A tryptophan near the start of the target chain is the most distinctive residue of this site, which mixes aromatic side chains with several acidic ones. The target is a DUF2442 domain-containing protein from Chromatiaceae, possibly a single domain of it, and the binder is a 93-residue minibinder.

Target sequence: MDWDVKEAHVLEHGCIYVKFADGLEGKVRFQPTAYRGVFAKLRDPAEFNKLMVNGYFVTWPGELDLAPDAMHEQIEQSGEWIIH

Starting binder: GEENYSPEQKELIKRKKELLFKFKRLRYEVRKNPKDIEAEKKFIKVAKELIEVVEKLIKLGVEKSYEEFVEKHQEPVPPSEMDEFMEILKKLQ

Here is the predicted structure of the unmutated complex.
């Protein structure tokens, strides 16, 4: 898929770089309000740094995934996805 | 943790993880190609298998409830869209 994530890494706590199979790249940025529910543990920088790419989408331990199609759409429109 | 689970519970947890991964990938494919009937059929089949496994895990006390399972696997959504994960699984339950 065009929005399969091929590369991702942490830029700083709450912010990641991503690159898609189609060459689009950009950032995902967590606002403080985004750290809720199962994502609450990512408020800890050590947990946030455990970011992985499974060849298809961004994930953290515990199956904390970001939808790659939504990510691609937001980055295509504005260069970043700001998650609230 | 996982070391406290029976062999049956461990196998179902492994199966749940596999199905959840397939469910998410197929959901993205169906959103890209909404007219692809074969992709939708495959997606529905995987979704139903996932529901069955989650219900078994609830009966075994590994999952608290179906509603909590759906909530903890919701993904962040763009402002213009609502997370359909919960709605899809509710419709197939």
């Amino acid at each position: 898929m065009d929005w399969d994530v091929k590369e991702a890494h942490v830029l700083e706590h709450g912010c990641i770089y991503v690159k898609f199979a189609d060459g689009l790249e950009g950032k995902v940025r967590f606002q403080p309000t985004a750290y809720r529910g199962v994502f609450a543990k990512l408020r800890d920088p050590a947990e946030f740094n455990k970011l992985m790419v499974n060849g298809y989408f961004v994930t953290w331990p515990g199956e904390l995934d970001l939808a790659p199609d939504a990510m691609h759409e937001q980055i295509e429109q504005s260069g970043e996805w700001i998650i609230h | 943790g996982e070391e406290n689970y029976s062999p049956e519970q461990k196998e179902l947890i492994k199966r749940k993880k596999e199905l959840l991964f397939k469910f998410k990938r197929l959901r993205y494919e169906v959103r890209k190609n909404p007219k692809d009937i074969e992709a939708e059929k495959k997606f529905i089949k995987v979704a139903k298998e996932l529901i069955e496994v989650v219900e078994k895990l609830i009966k075994l006390g590994v999952e608290k409830s179906y509603e909590e399972f759906v909530e903890k696997h919701q993904e962040p959504v763009p402002p213009s869209e609502m997370d359909e994960f919960m709605e899809i699984l509710k419709k197939l339950q």

Nothing here has been tested at the bench: the structures and all effects on binding are model predictions. Each variant carries one or more swaps in the binder and is compared with the incumbent, the best design up to that point.

## Glutamine at 28

What does Y to Q at position 28 do? Y28, in the binder's first helix, lies against the target's W3, F57, A67 and P68. The swap is predicted to weaken binding greatly, and the variant has no reliable placement on the target. In this background, the large ring probably supplies packing that glutamine alone cannot replace.

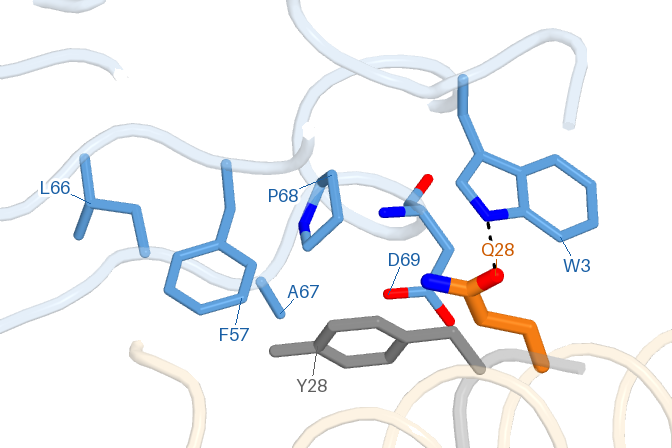
Y to Q at position 28, with the old side chain in gray, the new one in orange, and target residues including W3, F57 and P68 in blue. Here and below, any dashes link polar atoms that lie close in one sampled model; the discussion ignores those that don't recur across predictions.

## Valine at 20

How does L to V at position 20 fare? L20, also in the first helix, rests on the target's E63. The variant ranks about level, so the starting design stays. The shorter valine only grazes E63, while the binder's H73 gains a hydrogen bond to it, and the two changes may offset each other.

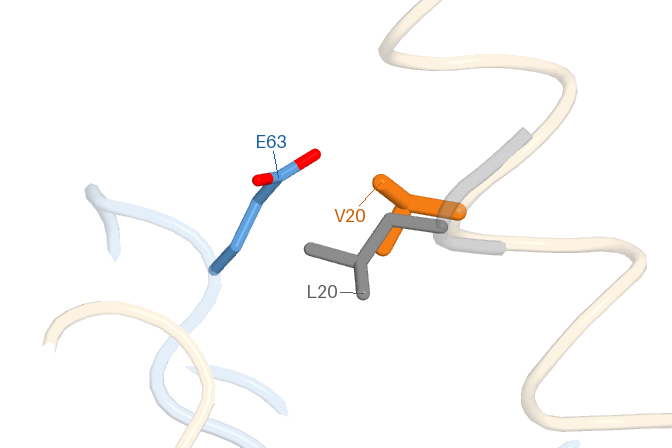
L to V at position 20, beside the target's E63.

## Positions 25, 28, 72 and 76

What follows from R to W at position 25, Y to R at 28, K to V at 72 and P to L at 76? On the target, R25 touches Y56, Y28 the patch around W3, and K72 touches V38, while the loop residue P76 sits among F39, L66, W81 and I83. The variant ranks far lower, with no trustworthy pose. Several contacts are disturbed at once, so no single swap can be blamed.

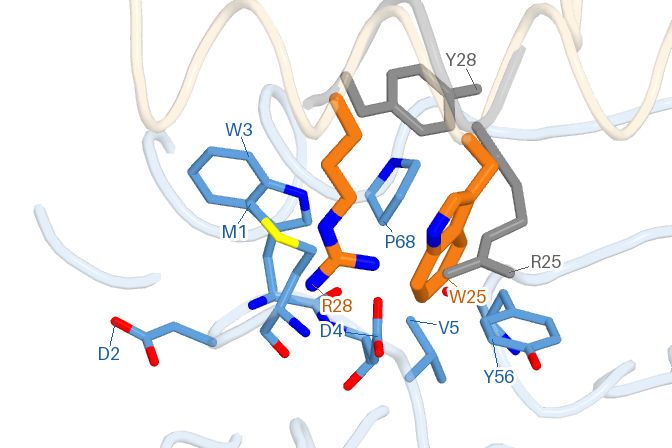
Y to R at position 28 and R to W at 25, overlaid on the earlier pose near the target's W3, Y56 and P68.

## Positions 28 and 77

What if Y to Q at position 28 comes with V to E at position 77? Y28 covers the target's W3 patch, whereas V77, in the binder's loop, only brushes the target's W81. The pair underperforms badly in silico and has no dependable pose. Losing the tyrosine could explain this by itself.

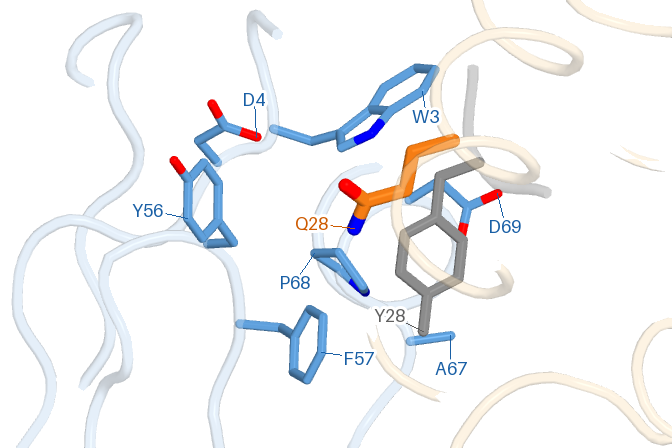
Y to Q at position 28, overlaid on the earlier pose by the target's W3, F57 and D69.

## Glutamine at 76

What is the effect of P to Q at position 76? The binder's P76 nestles against the target's F39, L66, W81 and I83. The variant is predicted to bind worse, and its placement is uncertain. A flexible, polar side chain is probably a poor substitute for a compact ring in this nonpolar hollow.

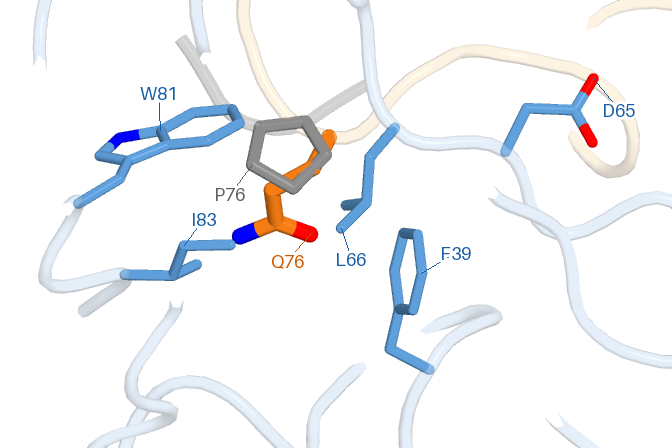
P to Q at position 76, among the target's F39, L66, W81 and I83.

## Positions 20 and 28

How do L to V at position 20 and Y to Q at position 28 behave together? L20 meets the target's E63, and Y28 its W3 patch. Binding is predicted to weaken sharply, with no settled pose. Since the valine alone makes little difference, the missing tyrosine is the likelier cause.

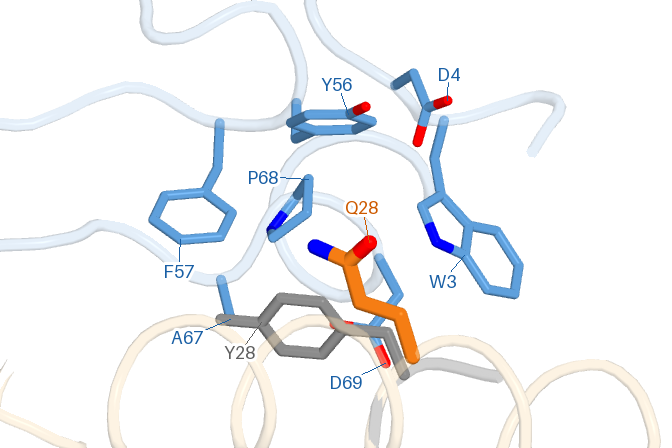
Y to Q at position 28, superimposed on the earlier pose near the target's W3, F57 and P68.

## Positions 28 and 55

What about Y to Q at position 28 with E to S at position 55? Y28 lies on the target's W3 patch, but E55, in the binder's second helix, has no lasting contact with the target. This variant ranks lower and cannot be placed reliably. The serine apparently does not make up for the lost ring.

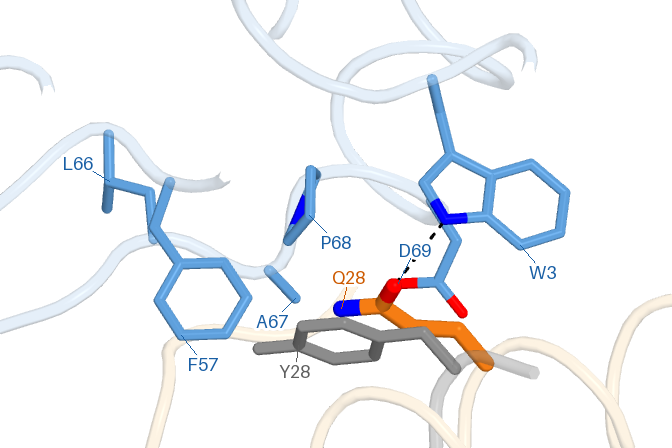
Y to Q at position 28, near the target's W3, F57 and D69.

## Isoleucine at 76

How does P to I at position 76 compare? The proline occupies the hollow lined by the target's F39, L66, W81 and I83. Isoleucine underperforms in silico, leaving the pose in doubt. Being nonpolar seems insufficient here, perhaps because proline also restricts the backbone and holds the loop in shape.

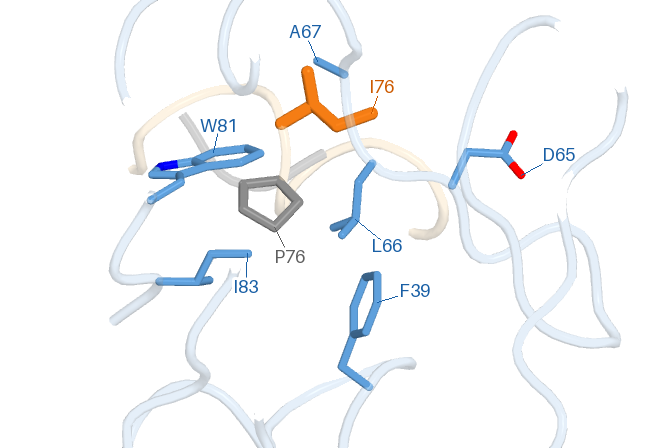
P to I at position 76, with the target's F39, L66, W81 and I83.

## Phenylalanine at 28

What happens with Y to F at position 28? The swap removes only the hydroxyl from the ring that touches the target's W3, F57, A67 and P68. It is predicted to weaken binding, and no firm pose emerges. The position may value a polar tip as well as packing, although the tyrosine's contacts show no hydrogen bond to confirm this.

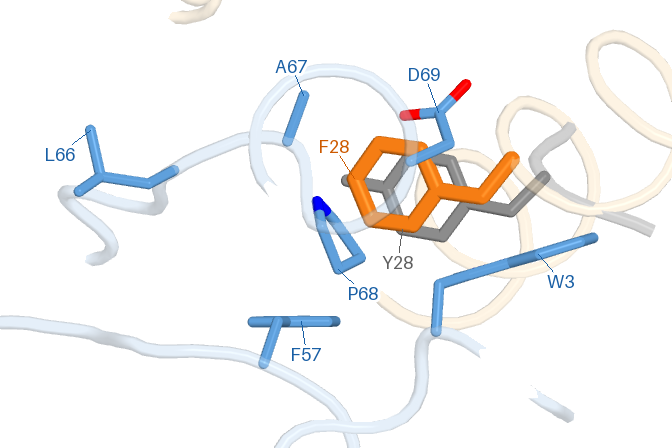
Y to F at position 28, beside the target's W3, F57, A67 and P68.

## Positions 17, 28, 29 and 76

What comes of K to Y at position 17, Y to R at 28, E to Q at 29 and P to F at 76? In that order, the old residues touch the target's E63, its W3 patch, its M1 and the hollow by its F39. The variant ranks lower, without a credible pose. Positions 28 and 76 are plausible culprits, but none of the swaps is isolated.

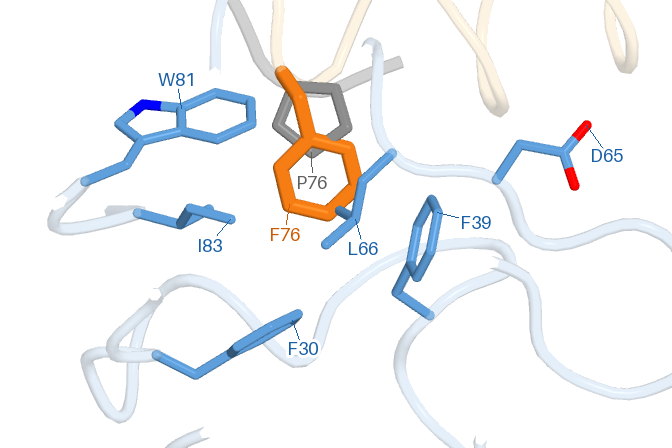
P to F at position 76, near the target's F39, L66, W81 and I83.

## Positions 77 and 87

What do V to E at position 77 and E to K at position 87 do together? V77 skims the target's W81, and E87, in the binder's fourth helix, makes no steady contact. The variant is predicted to bind worse, and its position on the target is unclear. Such sparse contacts do not explain the loss.

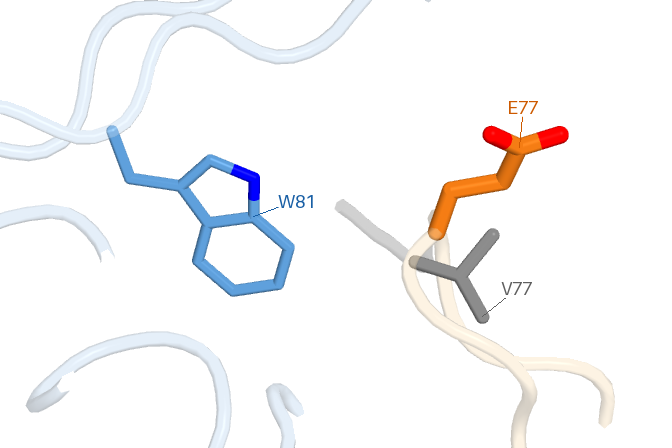
V to E at position 77, next to the target's W81.

## Positions 22, 28, 77 and 81

How does a variant fare with K to E at position 22, Y to Q at 28, V to E at 77 and E to P at 81? K22 has no steady contact, Y28 covers the target's W3 patch, V77 grazes its W81, and the binder's E81 lies near the like-charged target residue E73. The combination outperforms the starting design in silico and becomes the incumbent, carrying all four swaps forward.

Q28 now hydrogen bonds to the target's W3 and D69 and packs against its P68 and D69. The binder's K32 gains a salt bridge to the target's D4, though the binder's E29 leaves M1 and ends up near that same acid. E22 and P81 make no steady contact, and E77 still only grazes W81.

Because the swaps at 28 and 77 rank far lower as a pair, the difference must involve 22, 81 or both. Relief of the repulsion at 81 is one possible reason.

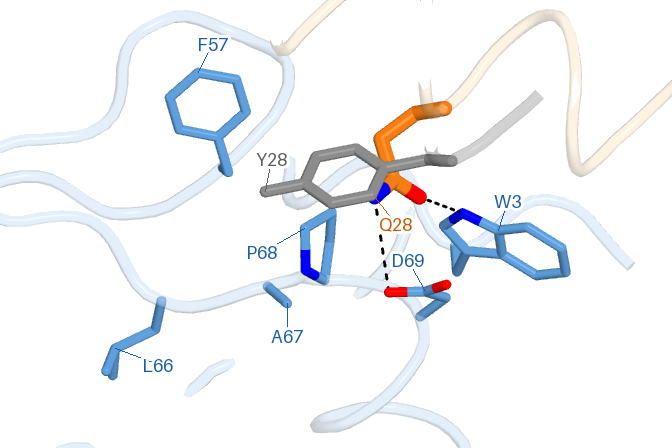
Y to Q at position 28, with the target's W3, P68 and D69.

## Positions 28, 29, 75 and 84

What results from Q to D at position 28, E to R at 29, E to N at 75 and E to Y at 84? Q28 bonds to the target's W3 and D69, E29 is near its D4, E75 touches its A67 close to D65, and the binder's E84 has no steady partner. The variant ranks far below the incumbent, with no reliable pose. Aspartate at 28 would bring a negative charge toward D69, which may contribute, though the swaps cannot be separated.

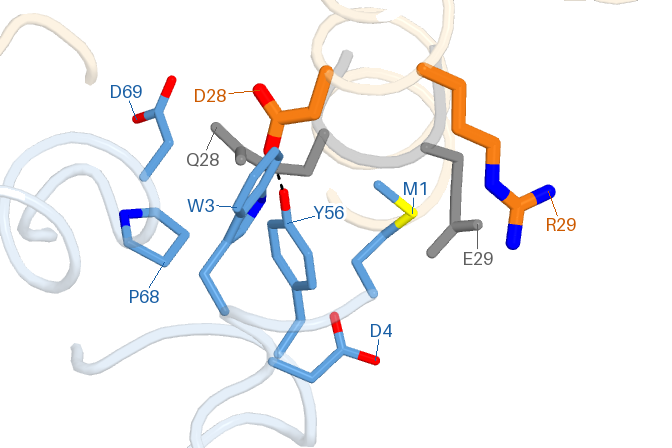
Q to D at position 28 and E to R at 29, near the target's W3, D4 and D69.

## Positions 21 and 75

What about F to M at position 21 with E to Y at position 75? F21, in the first helix, lies against the target's N54, Y56 and F57, while E75, in the loop, rests on its A67. The pair is predicted to weaken binding severely, and the pose is uncertain. Methionine may pack less well among aromatic rings, or tyrosine may crowd the loop.

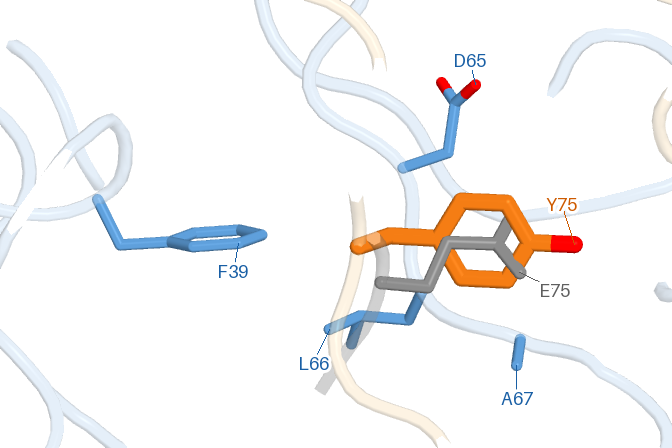
E to Y at position 75, by the target's D65, L66 and A67.

## Positions 31 and 74

How do R to N at position 31 and Q to N at position 74 fare? R31 forms a salt bridge with the target's D69, whereas Q74 makes only glancing contact with its F39. The variant is predicted to bind much worse and has no convincing placement. Short, neutral asparagine cannot keep the salt bridge, which is the likelier cause, though unproven.

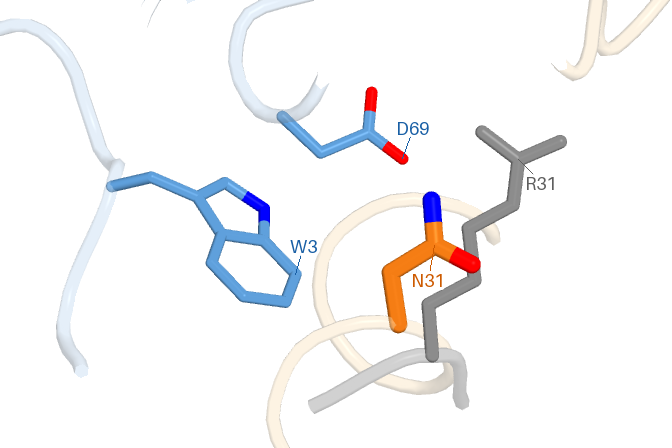
R to N at position 31, overlaid on the earlier pose beside the target's W3 and D69.

## Position 20 in the current background

What does L to V at position 20 do in the present incumbent? L20 still leans on the target's E63. This time the swap is predicted to strengthen binding, and it is kept.

V20 hardly reaches E63, and the binder's H73 now packs against that glutamate and hydrogen bonds to it, perhaps using the freed space. Meanwhile the binder's P76 loses the target's W81, and P78 loses the target's A70 and Q74. The same hydrogen bond brings no clear gain in the starting design, so it cannot be the whole explanation.

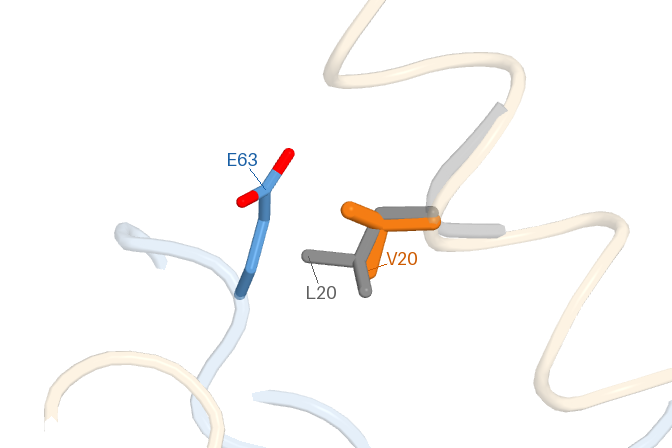
L to V at position 20, alongside the target's E63.

## Threonine at 46

What is the effect of V to T at position 46? V46, in the binder's second helix, has no lasting contact with the target. Predicted binding is essentially unchanged, and the incumbent stays. Threonine is similar in shape and makes no steady contact either, which probably accounts for the tie.

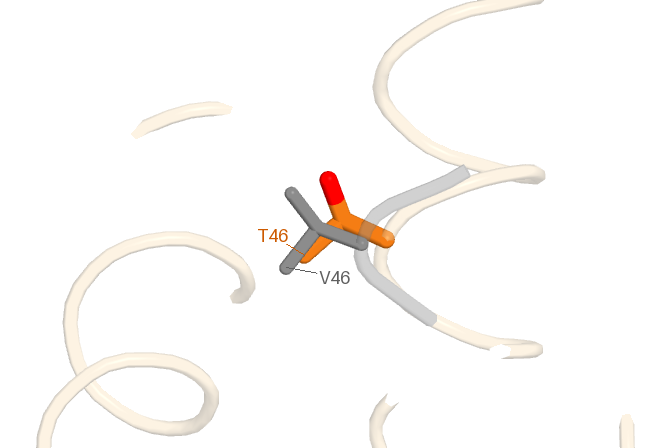
V to T at position 46, with no target residue close enough to draw.

## Glutamine at 17

How does K to Q at position 17 compare? K17, in the first helix, packs against the target's E63. The variant ranks about the same and is not adopted. Q17 only brushes E63, and the binder's E75 loses a hydrogen bond to the backbone of the target's A67. In exchange, the binder's V20, P76 and P78 pack on the target's E63, W81 and A70 respectively, so gains and losses may cancel.

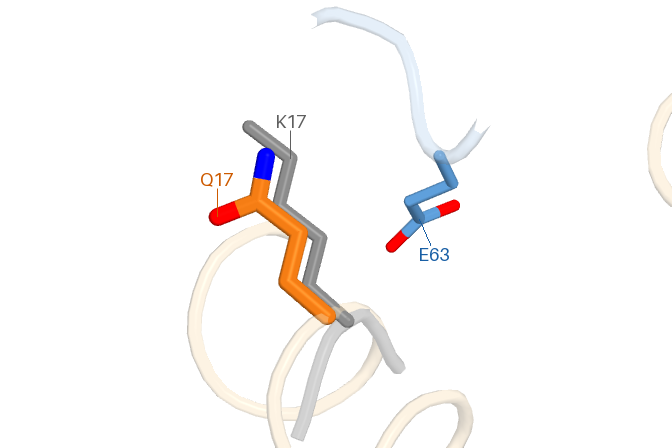
K to Q at position 17, near the target's E63.

## Positions 78 and 87

What follows from P to G at position 78 and E to K at position 87? Neither the loop's P78 nor the fourth helix's E87 touches the target steadily in the incumbent. The variant ranks higher, and both swaps are kept. The new residues make no steady contact either, so the cause is unclear. Glycine may let the loop settle, or lysine may suit the target's overall negative charge, but neither is tested alone.

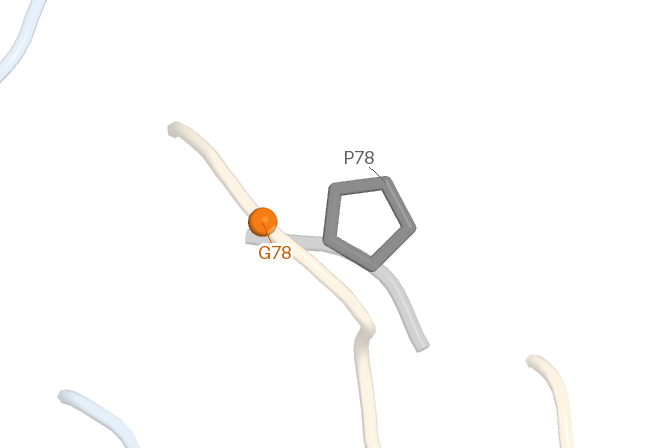
P to G at position 78, with no target residue near enough to show.

## What this target wants

The overall best design is this one: GEENYSPEQKELIKRKKELVFEFKRLRQEVRKNPKDIEAEKKFIKVAKELIEVVEKLIKLGVEKSYEEFVEKHQEPEGPSPMDEFMKILKKLQ

It differs from the start by V20, E22, Q28, E77, G78, P81 and K87. It ranks far higher, and its interface is predicted with confidence.

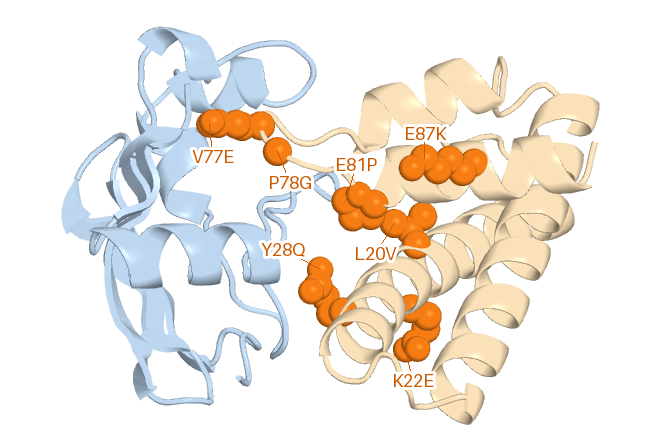
The whole final complex, with the target in pale blue, the binder in pale orange, and side chains that differ from the start as orange spheres.

The predictions favor a first helix that offers both packing and positive charge. The binder's aromatic F21 lies against the target's N54, Y56 and F57, with R25 also resting on Y56. Long basic side chains meet the target's acids: K24 pairs with D65, R27 and R31 with D69, and K32 with D2 and D4. Position 28 seems to suit a neutral side chain with a polar tip: tyrosine in the starting background, or glutamine, bonded to the target's W3 and D69, once the accompanying swaps are present.

The other anchor is the binder's loop. Position 76 favors proline, set against the target's F39, L66 and I83, with a backbone hydrogen bond to its R36. The binder's E75 and E77 hydrogen bond to the target's backbone at A67 and H84. Nearby, a modest side chain at 20 accompanies a hydrogen bond from the binder's H73 to the target's E63.

The predictions argue against replacing P76 and, less directly, against losing F21, R31 or E75, or placing an acid at 28. They also warn against judging a swap in one background only, since several in the best design first appear in variants that rank lower or merely level.